Designing a minibinder against a bacterial ParB/Sulfiredoxin domain-containing protein

A phenylalanine offers its aromatic ring at the heart of this site, amid helices that carry greasy, polar and charged side chains. It belongs to the target, a bacterial ParB/Sulfiredoxin domain-containing protein, and a three-helix minibinder of 67 residues is modelled against it. Every structure and binding outcome here is a prediction, and nothing has been measured.

The target sequence, which may be one domain of the protein, is: MDGNTEDLQKFVPQVHFEQIPIKNLCSNQDYQRNLSIKHVQRAAANFDLYQINPVKVSRRDGINYVFNGQHTIEIVALVSGSRETPVWCMVYDDLVYTQEADIFANQMKYVKSLLPYEIFMANIEAGNDRELIIRDLVESYDLSITSSSRPGGICAVSTLINIYEKYGFHTLDRVLRLCVATWEGAPMSFSSNMLNAIARLDNAYGETMKDDTFKEKVGRVSVREISRTARERRAGSLGFAEALLLEYNKKSKYSLPFEKLYTHKTPKKREQSTEDESGQSSTPEGQLDLFSTDQNNAQALPNE

The binder starts as: MSEKKKKLIEELMKEMRKIYKERGIKVPEEVYKQIEDVLSTVPEEELERNKDKILIIIIILMRKAKR

Predicted starting complex, target first:
């Protein structure tokens, strides 16, 4: 198998693995601007879950420029307490800047989709009740949680968690039930936008939206057509919710008023006794830090 | 049992009936009575803390009973 190895090398990138002390790695300022301190601290608390990806380095003129893995560097530095600590690096020699950007973009897509799934499955393994409840609810419809979109699988684990946390058990159950009843587990029916859209409809209309009517009216239209209509209206799950509502209302005896989609109201979560709040429950000392509340109020308002 | 615990159990039973109705699962009244009796033996704190876990456990049990 040796007769023509150099012709094949042009299809193989020039890359090697090397351990490099963190102090010898140079980060681009633009890449560091998106570093979340809270994300790093949370990931450091679960270090074993995030140790699997080598740092990607473009070596130019003897300098190690990090173009992927800045979170890994900071996690390792925090856990070990030293920037002398070596990390495994995939070193790319002689890349041009545009190749670095292309590699980074493709790596971000892949890593972004795997990380939520890996975290979800790690919480299952740890016995976390939230993730166990969500998995059991999904499986009660003969579906599974998967790493990628496929028939009978849901890969939008962050969306499942967000729906459960924001709207509660009953809404997540209804979302799954309507998806299964309407499109019978078609893979695009469990997209983040579709799941969130149905959750929006449940929050806005509750029991005035009937499951049988949803299945009958909306089920006449493919998920693909819902997606097309949504893109023509507006981006995101709100566009999907509008597209679903259009189909629900077609020739309907009991039309649902569109304006309720845009009314901001507190979702019904499962009740916890707390309250929240009362000021003693949430703040280290309720009055001093986040009381200062300044710009943080503007950022916190969507998440209640 | 306390009045708060009675209220928690009533709310749980109401939620269970709602979920099974929405799923089209027919549950005999005898089974609801048995569930209520079991919930009466659960400490109040556990009922409050584990509400959704209790709901999903019963959904799983009813799926197995259909077989």
């Amino acid at each position: 198998m040796d007769g023509n190895t150099e012709d094949l090398q042009k299809f193989v990138p020039q890359v090697h693995f090397e351990q490099i002390p963190i102090k010898n790695l140079c980060s681009n300022q633009d890449y560091q601007r998106n570093l979340s301190i809270k994300h790093v601290q949370r990931a450091a608390a679960n270090f074993d879950l995030y140790q699997i990806n080598p740092v990607k380095v473009s070596r130019r003129d003897g300098i190690n420029y990090v173009f992927n893995g800045q979170h890994t560097i900071e996690i390792v530095a925090l856990v070990s307490g030293s920037r002398e600590t070596p990390v495994w690096c995939m070193v790319y020699d002689d890349l041009v800047y545009t190749q670095e950007a292309d590699i980074f973009a493709n790596q971000m897509k892949y890593v972004k989709s795997l990380l939520p799934y890996e975290i979800f499955m790690a919480n299952i393994e740890a016995g976390n009740d939230r993730e166990l409840i969500i998995r059991d609810l999904v499986e009660s419809y003969d579906l599974s949680i998967t790493s990628s979109s496929r028939p009978g699988g849901i890969c939008a684990v962050s969306t499942l968690i967000n729906i459960y946390e924001k709207y509660g058990f009953h809404t997540l159950d209804r979302v799954l039930r309507l998806c299964v009843a309407t499109w019978e587990g078609a893979p695009m029916s469990f997209s983040s936008n579709m799941l969130n859209a149905i959750a929006r409809l449940d929050n806005a209309y509750g029991e005035t939206m009937k499951d049988d009517t949803f299945k009958e009216k909306v089920g006449r239209v493919s998920v693909r057509e819902i997606s097309r209509t949504a893109r023509e209206r507006r981006a995101g799950s709100l566009g999907f919710a509008e597209a679903l509502l259009l189909e629900y209302n077609k020739k309907s005896k009991y039309s649902l008023p569109f304006e309720k989609l845009y009314t901001h109201k507190t979702p019904k979560k499962r009740e916890q006794s707390t309250e929240d709040e009362s000021g003693q429950s949430s703040t280290p000392e309720g009055q001093l830090d986040l009381f200062s509340t300044d710009q943080n109020n503007a950022q916190a308002l969507p998440n209640e | 049992m306390s009045e708060k615990k009675k209220k928690l159990i009533e709310e749980l039973m109401k939620e269970m009936r709602k979920i099974y109705k929405e799923r089209g699962i027919k549950v005999p009244e005898e089974v609801y009575k048995q569930i209520e009796d079991v919930l009466s033996t659960v400490p109040e704190e556990e009922l409050e803390r584990n509400k959704d876990k209790i709901l999903i456990i019963i959904i799983i049990l009813m799926r197995k009973a259909k077989r």

That ring is the target's Phe169, and the binder approaches it with its first and third helices. Each step makes one or more replacements in the template, meaning the best design so far, and is judged against it.

1. What happens when the binder's Glu48, in helix 3, goes to Leu? The predicted effect is neutral, and the template stays. Neither side chain holds a lasting contact with the target, so the leucine appears to find no surface on which its greasiness could count.

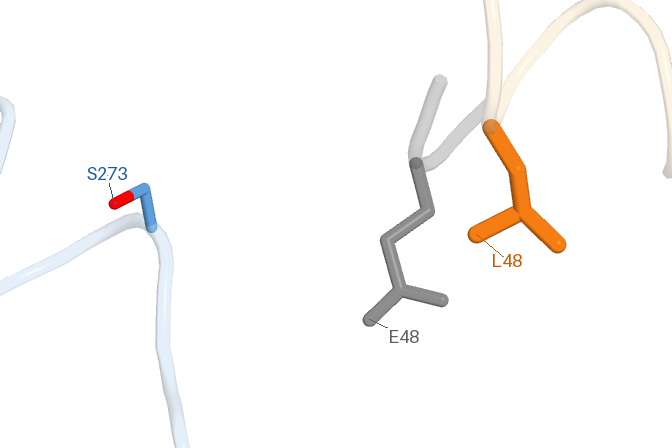
Glu48 to Leu beside the target's Ser273, with the old side chain in gray, the new one in orange and target residues in blue. Dashes in these pictures mark polar contacts in a single prediction; the text goes by what most predictions agree on, which may be fewer bonds.

2. What about Arg23 to Val, in the binder's first helix? Here the predicted effect is strongly negative. The arginine hydrogen-bonds to the target's Ser140 and Tyr141, lies against the tyrosine and forms a salt bridge with Asp173. With valine, the binder has no reliable placement on the target. A short, uncharged side chain cannot supply those polar links, which probably explains the loss, and the template keeps Arg23.

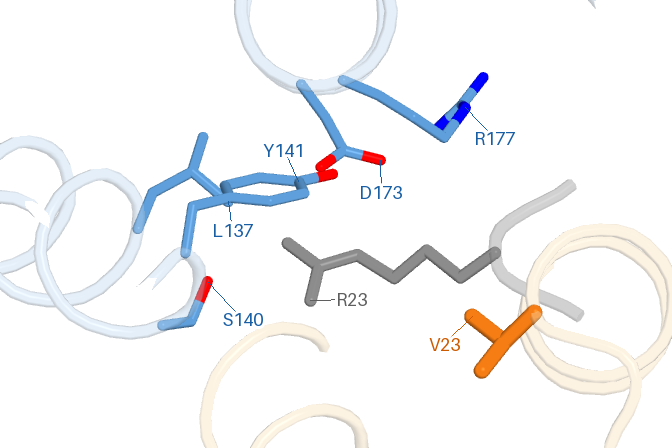
Arg23 to Val, with the target's Leu137, Ser140, Tyr141, Asp173 and Arg177.

3. How does Ile19 to Leu, also in helix 1, fare? Its predicted effect is negative, so isoleucine stays. Ile19 rests against the target's Phe169 and His170, whereas the leucine variant yields no trustworthy complex. The two side chains have the same size and branch at different points, which suggests that shape matters here as well as hydrophobicity.

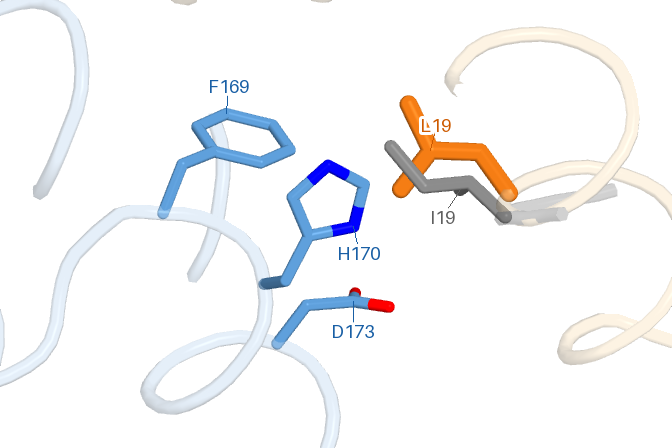
Ile19 to Leu, laid onto the earlier design's pose, with the target's Phe169, His170 and Asp173.

4. Does Leu61 to Gln, in the binder's third helix, change anything? It has a positive predicted effect, and this variant becomes the template. Neither the greasy leucine nor the polar glutamine keeps a steady hold on the target at this stage, so the contacts do not explain the gain.

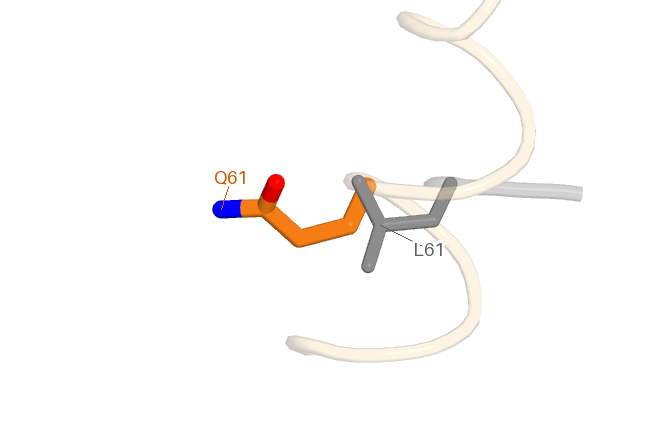
Leu61 to Gln, with no target residue close enough to be drawn.

5. What follows from Ile19 to Ala in the binder? The predicted effect is negative by a wide margin, and the template is unchanged. Its isoleucine now leans on the target's His170, while the alanine version cannot be placed with confidence. A lone methyl group probably falls short of the histidine ring and leaves a gap.

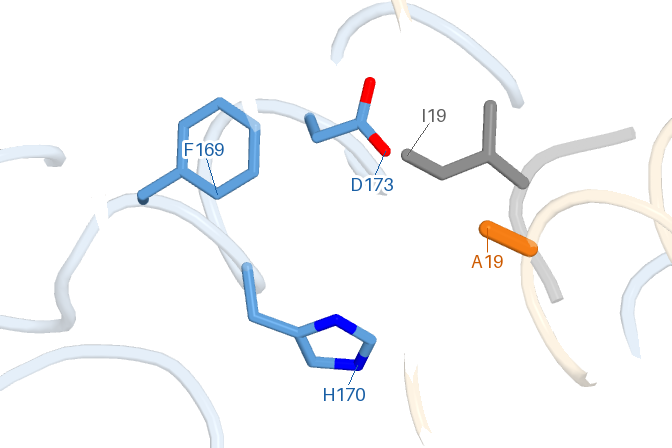
Ile19 to Ala, with the target's Phe169, His170 and Asp173.

6. Suppose the binder takes Glu15 to Asp in helix 1 and Glu48 to Asp in helix 3 together? The predicted effect is positive, and both pass into the template. Glu15 touches the target's His170 and hydrogen-bonds to it; the shorter Asp15 keeps the touch without the bond. Position 48 has no stable partner before or after, and the binder shifts on the target. These contacts offer no clear reason for the gain, and neither replacement can be credited alone.

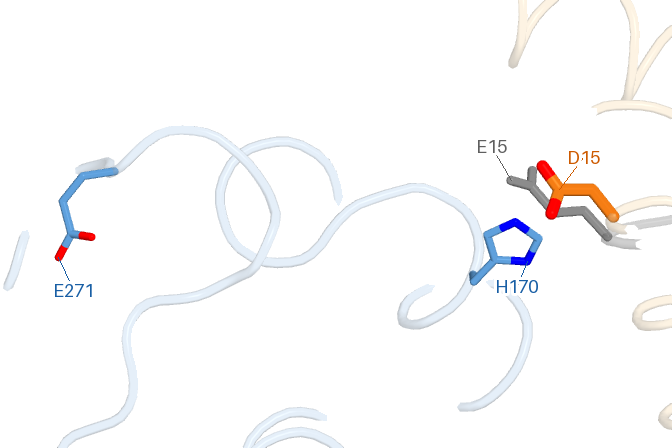
Glu15 to Asp, with the target's His170 and Glu271.

7. What does Ile57 to Thr do in the binder's third helix? The predicted effect comes out positive, so Thr57 is carried forward. The isoleucine has no consistent contact, but the threonine settles against the target's Leu288, in a loop near the end of the chain. As the binder repositions, its Asp52 gains contact with the target's Ile133 and its Ile60 with Ser140, while its Lys18 loses a salt bridge to Glu207. Threonine keeps the branched shape in a smaller, more polar form, which may let helix 3 seat more closely.

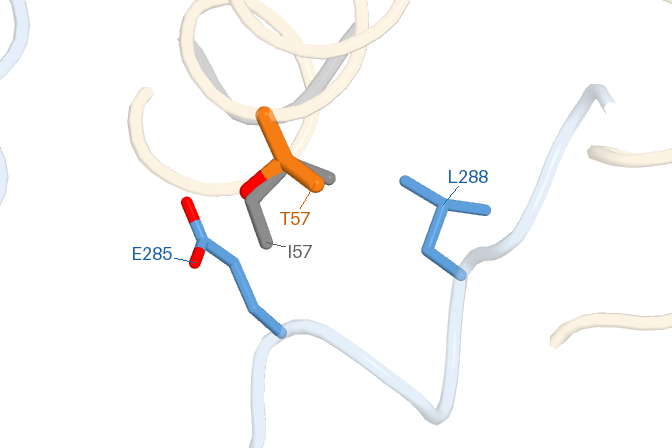
Ile57 to Thr, with the old binder laid onto the new pose and the target's Glu285 and Leu288 drawn.

8. How do Asp52 to Glu and Ile60 to Val, both in helix 3, fare as a pair? Their predicted effect is strongly negative, and neither is kept. Asp52 fits against the target's Ile133, Tyr164 and Phe169, with a hydrogen bond to Tyr164 and a salt bridge to Arg270. In a shifted pose, the longer glutamate retains Tyr164 and Phe169 but loses Ile133 and the salt bridge. Meanwhile Val60 still meets the target's Asp136 but no longer reaches Ser140. Either loss, or both, could be responsible.

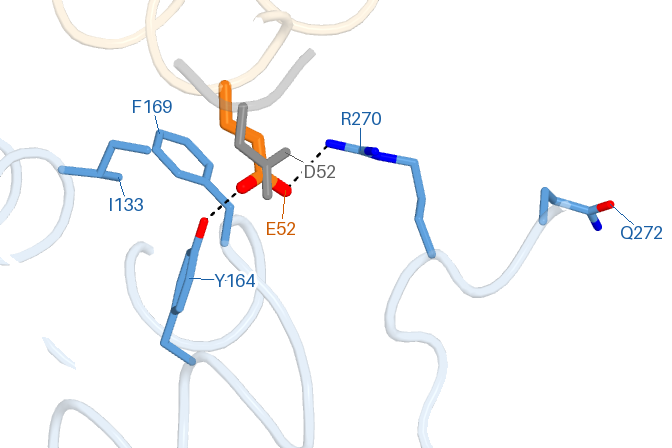
Asp52 to Glu, with the target's Ile133, Tyr164, Phe169, Arg270 and Gln272.

9. What comes of Arg49 to Phe in the binder's third helix? A negative effect is predicted, and the template retains arginine. Arg49 only grazes the target's Ser273. The phenylalanine lies against Gln280, but the pose moves and the binder's Ile60 comes away from the target's Ser140. This stretch of the target is polar and rich in acids, so it may suit a positive charge better than an aromatic ring.

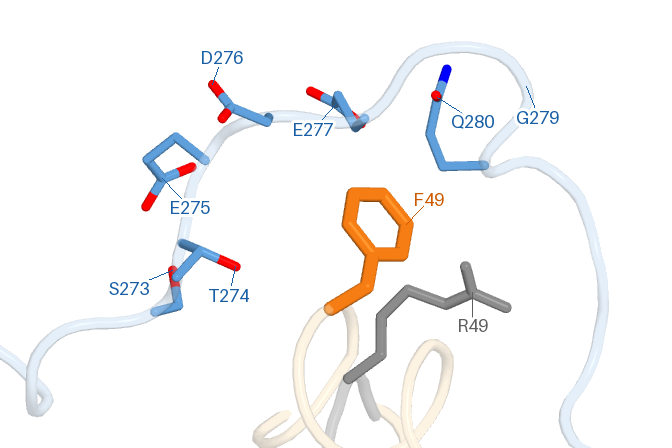
Arg49 to Phe, with the target's Ser273, Thr274, Glu275, Asp276, Glu277, Gly279 and Gln280.

10. And if Asp48 to Glu and Thr57 to Ile restore two of the binder's starting residues? The predicted effect is sharply negative, leaving the template as it is. Asp48 brushes the target's Ser273, and Glu48 has no steady partner. Ile57 keeps the contact with Leu288 and adds Glu285, yet the binder's Ile60 again loses the target's Ser140. The result agrees with the preference for threonine in step 7, though the change at 48 may share the blame.

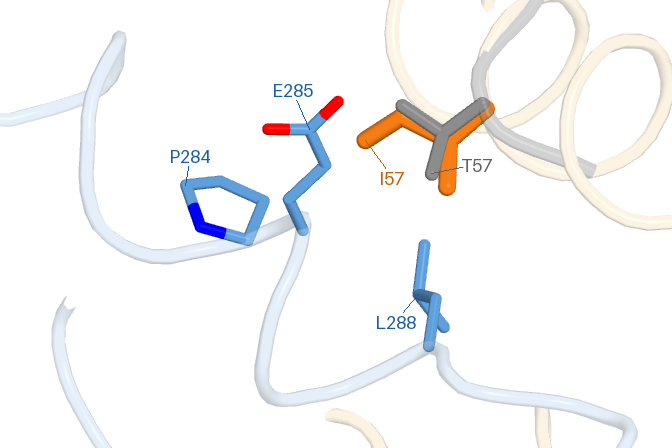
Thr57 to Ile, with the target's Pro284, Glu285 and Leu288.

11. What is the result of Ile58 to Pro, within the binder's third helix? The effect is predicted to be strongly negative, and Ile58 stays. The isoleucine nestles against the target's Leu288, a contact that proline loses. The binder shifts and its Ile56 parts from the target's Ile133, although its Lys18 regains the salt bridge with Glu207. Proline lacks the backbone NH that a helix needs for hydrogen bonding, so it probably distorts helix 3 besides removing a hydrophobic contact.

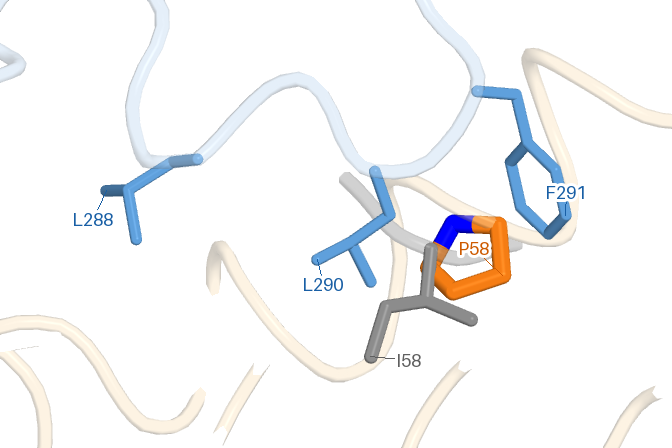
Ile58 to Pro, with the target's Leu288, Leu290 and Phe291.

12. How does the binder respond to Thr41 to Gly in helix 2? The predicted effect is about nil, so the template keeps threonine. The pose moves, but neither residue has a persistent contact with the target, and this side chain seems to contribute little to the interface.

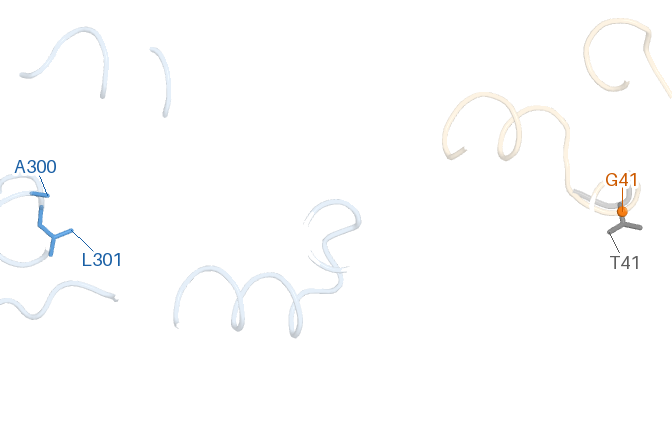
Thr41 to Gly, with the target's Ala300 and Leu301.

13. What if Glu22 to Gln in helix 1 comes with Asn50 to Thr in helix 3? Together they have a large negative predicted effect and are set aside. The binder's Glu22 sits near the like charges of the target's Asp173 and Glu207, but it also lies against Arg177, with a salt bridge and a hydrogen bond involving backbone. The binder now adopts a different pose, in which Gln22 merely skims Arg177, Glu207 and Asp211. Asn50 lightly touches the target's Asp129, Ser281 and Thr283, and Thr50 only Asp129. The lost salt bridge may outweigh any relief from repulsion, but the pair cannot be separated.

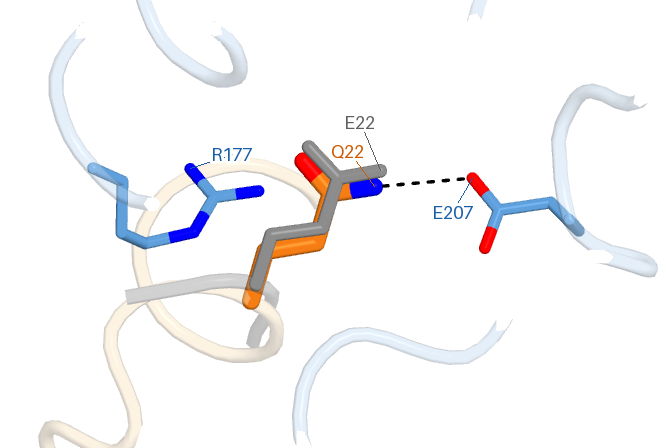
Glu22 to Gln, with the target's Arg177 and Glu207.

14. What does the binder's Arg23 to Met bring? The predicted effect is heavily negative, and the template stands. No dependable complex emerges to replace the one in which arginine bonds to the target's Ser140, Tyr141 and Asp173. Methionine is long and flexible but has no charge or hydrogen-bond donor in its side chain, so reach alone seems insufficient.

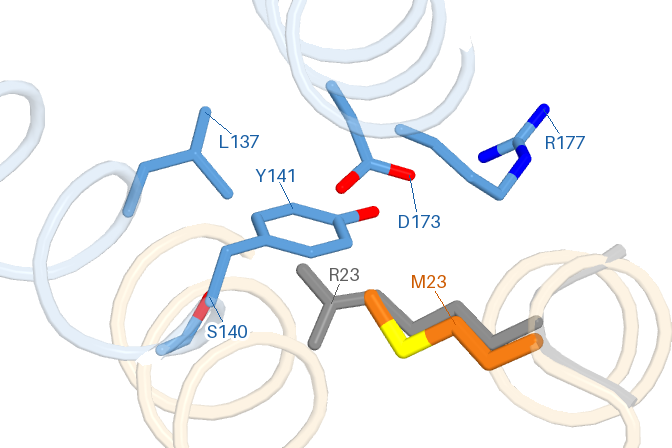
Arg23 to Met, laid onto the earlier design's pose, with the target's Leu137, Ser140, Tyr141, Asp173 and Arg177.

15. Where does Ile19 to Tyr leave the binder? Well behind the template, with a strongly negative predicted effect, so it is dropped. Isoleucine's contact with the target's His170 gives way to an uncertain placement of the whole binder. Since a smaller residue, an isomer and now a larger one all fare worse, the space probably fits isoleucine's particular shape.

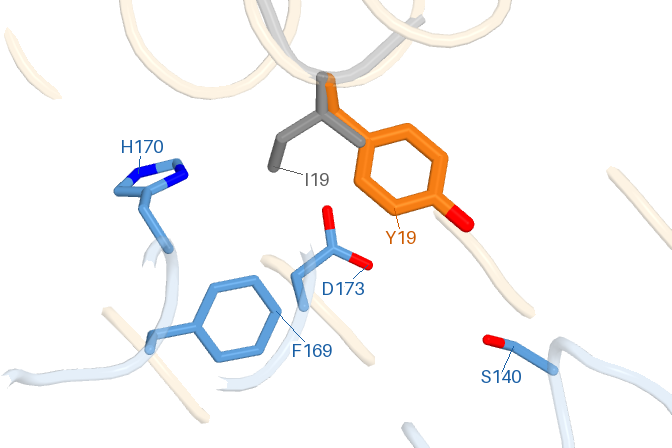
Ile19 to Tyr, with the target's Ser140, Phe169, His170 and Asp173.

16. How about the binder's Asp52 to Met, made alone? This has a strongly negative predicted effect and is not adopted. Aspartate tucks against the target's Ile133 and Phe169 while bonding to Tyr164 and Arg270; with methionine, no convincing pose is found. Despite its greasy neighbors, the position seems to need a carboxylate, and step 8 hints that a short one fits best.

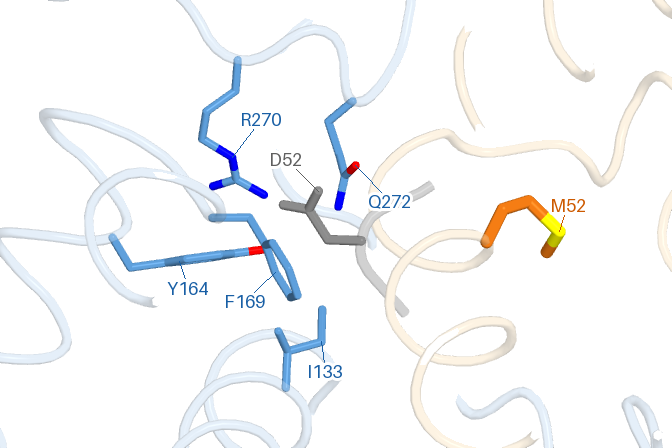
Asp52 to Met, laid onto the earlier design's pose, with the target's Ile133, Tyr164, Phe169, Arg270 and Gln272.

17. What happens with Arg23 to Phe in the binder? The predicted effect is negative, and greatly so, which leaves arginine in place. A ring could in principle stack on the target's Tyr141, where arginine lies, but the variant has no reliable position on the target. Like valine and methionine, phenylalanine cannot reproduce the hydrogen bonds or the salt bridge to Asp173, the likely common cause.

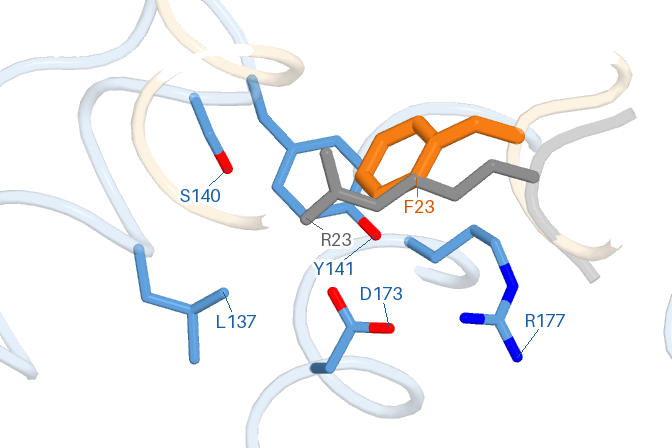
Arg23 to Phe, laid onto the earlier design's pose, with the target's Leu137, Ser140, Tyr141, Asp173 and Arg177.

The best design overall is the template from step 7, carrying Glu15 to Asp, Glu48 to Asp, Ile57 to Thr and Leu61 to Gln. It is predicted to bind far better than the start, with a confidently modelled interface.

Its sequence is: MSEKKKKLIEELMKDMRKIYKERGIKVPEEVYKQIEDVLSTVPEEELDRNKDKILITIIIQMRKAKR

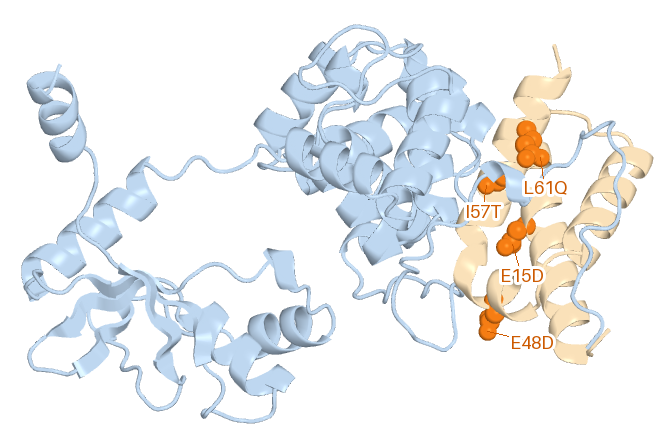
The whole final complex, with the target in pale blue, the binder in pale orange and the side chains that differ from the start as orange spheres.

On helix 1, the predictions favor an arginine at binder position 23 for the target's Ser140, Tyr141 and Asp173, and an isoleucine at 19 against His170. Asp15 also touches His170, and the acidic Glu22 pairs with Arg177, though neither position is tested alone.

On helix 3, they favor an aspartate at 52 for the target's Tyr164 and Arg270. The binder's hydrophobic Leu55 and Ile56 cover the target's Phe169, with Ile56 extending to Ile133, Asp136 and Leu137. The binder's Ile60 meets Asp136 and Ser140, and its Arg63 forms a salt bridge with Asp142.

The target's loop near the chain end supplies a further surface. Its Leu288 takes the binder's small Thr57 and hydrophobic Ile58, and its Leu290 meets the binder's Ile35 and Val38. In this final pose, the binder's polar Gln61 hydrogen-bonds to the backbone of both leucines.

The predictions give no reward for leucine at 48 or glycine at 41. They argue against hydrophobic substitutes for the charges at 23, 49 and 52, against reshaping the side chain at 19, and against a proline at 58 within helix 3.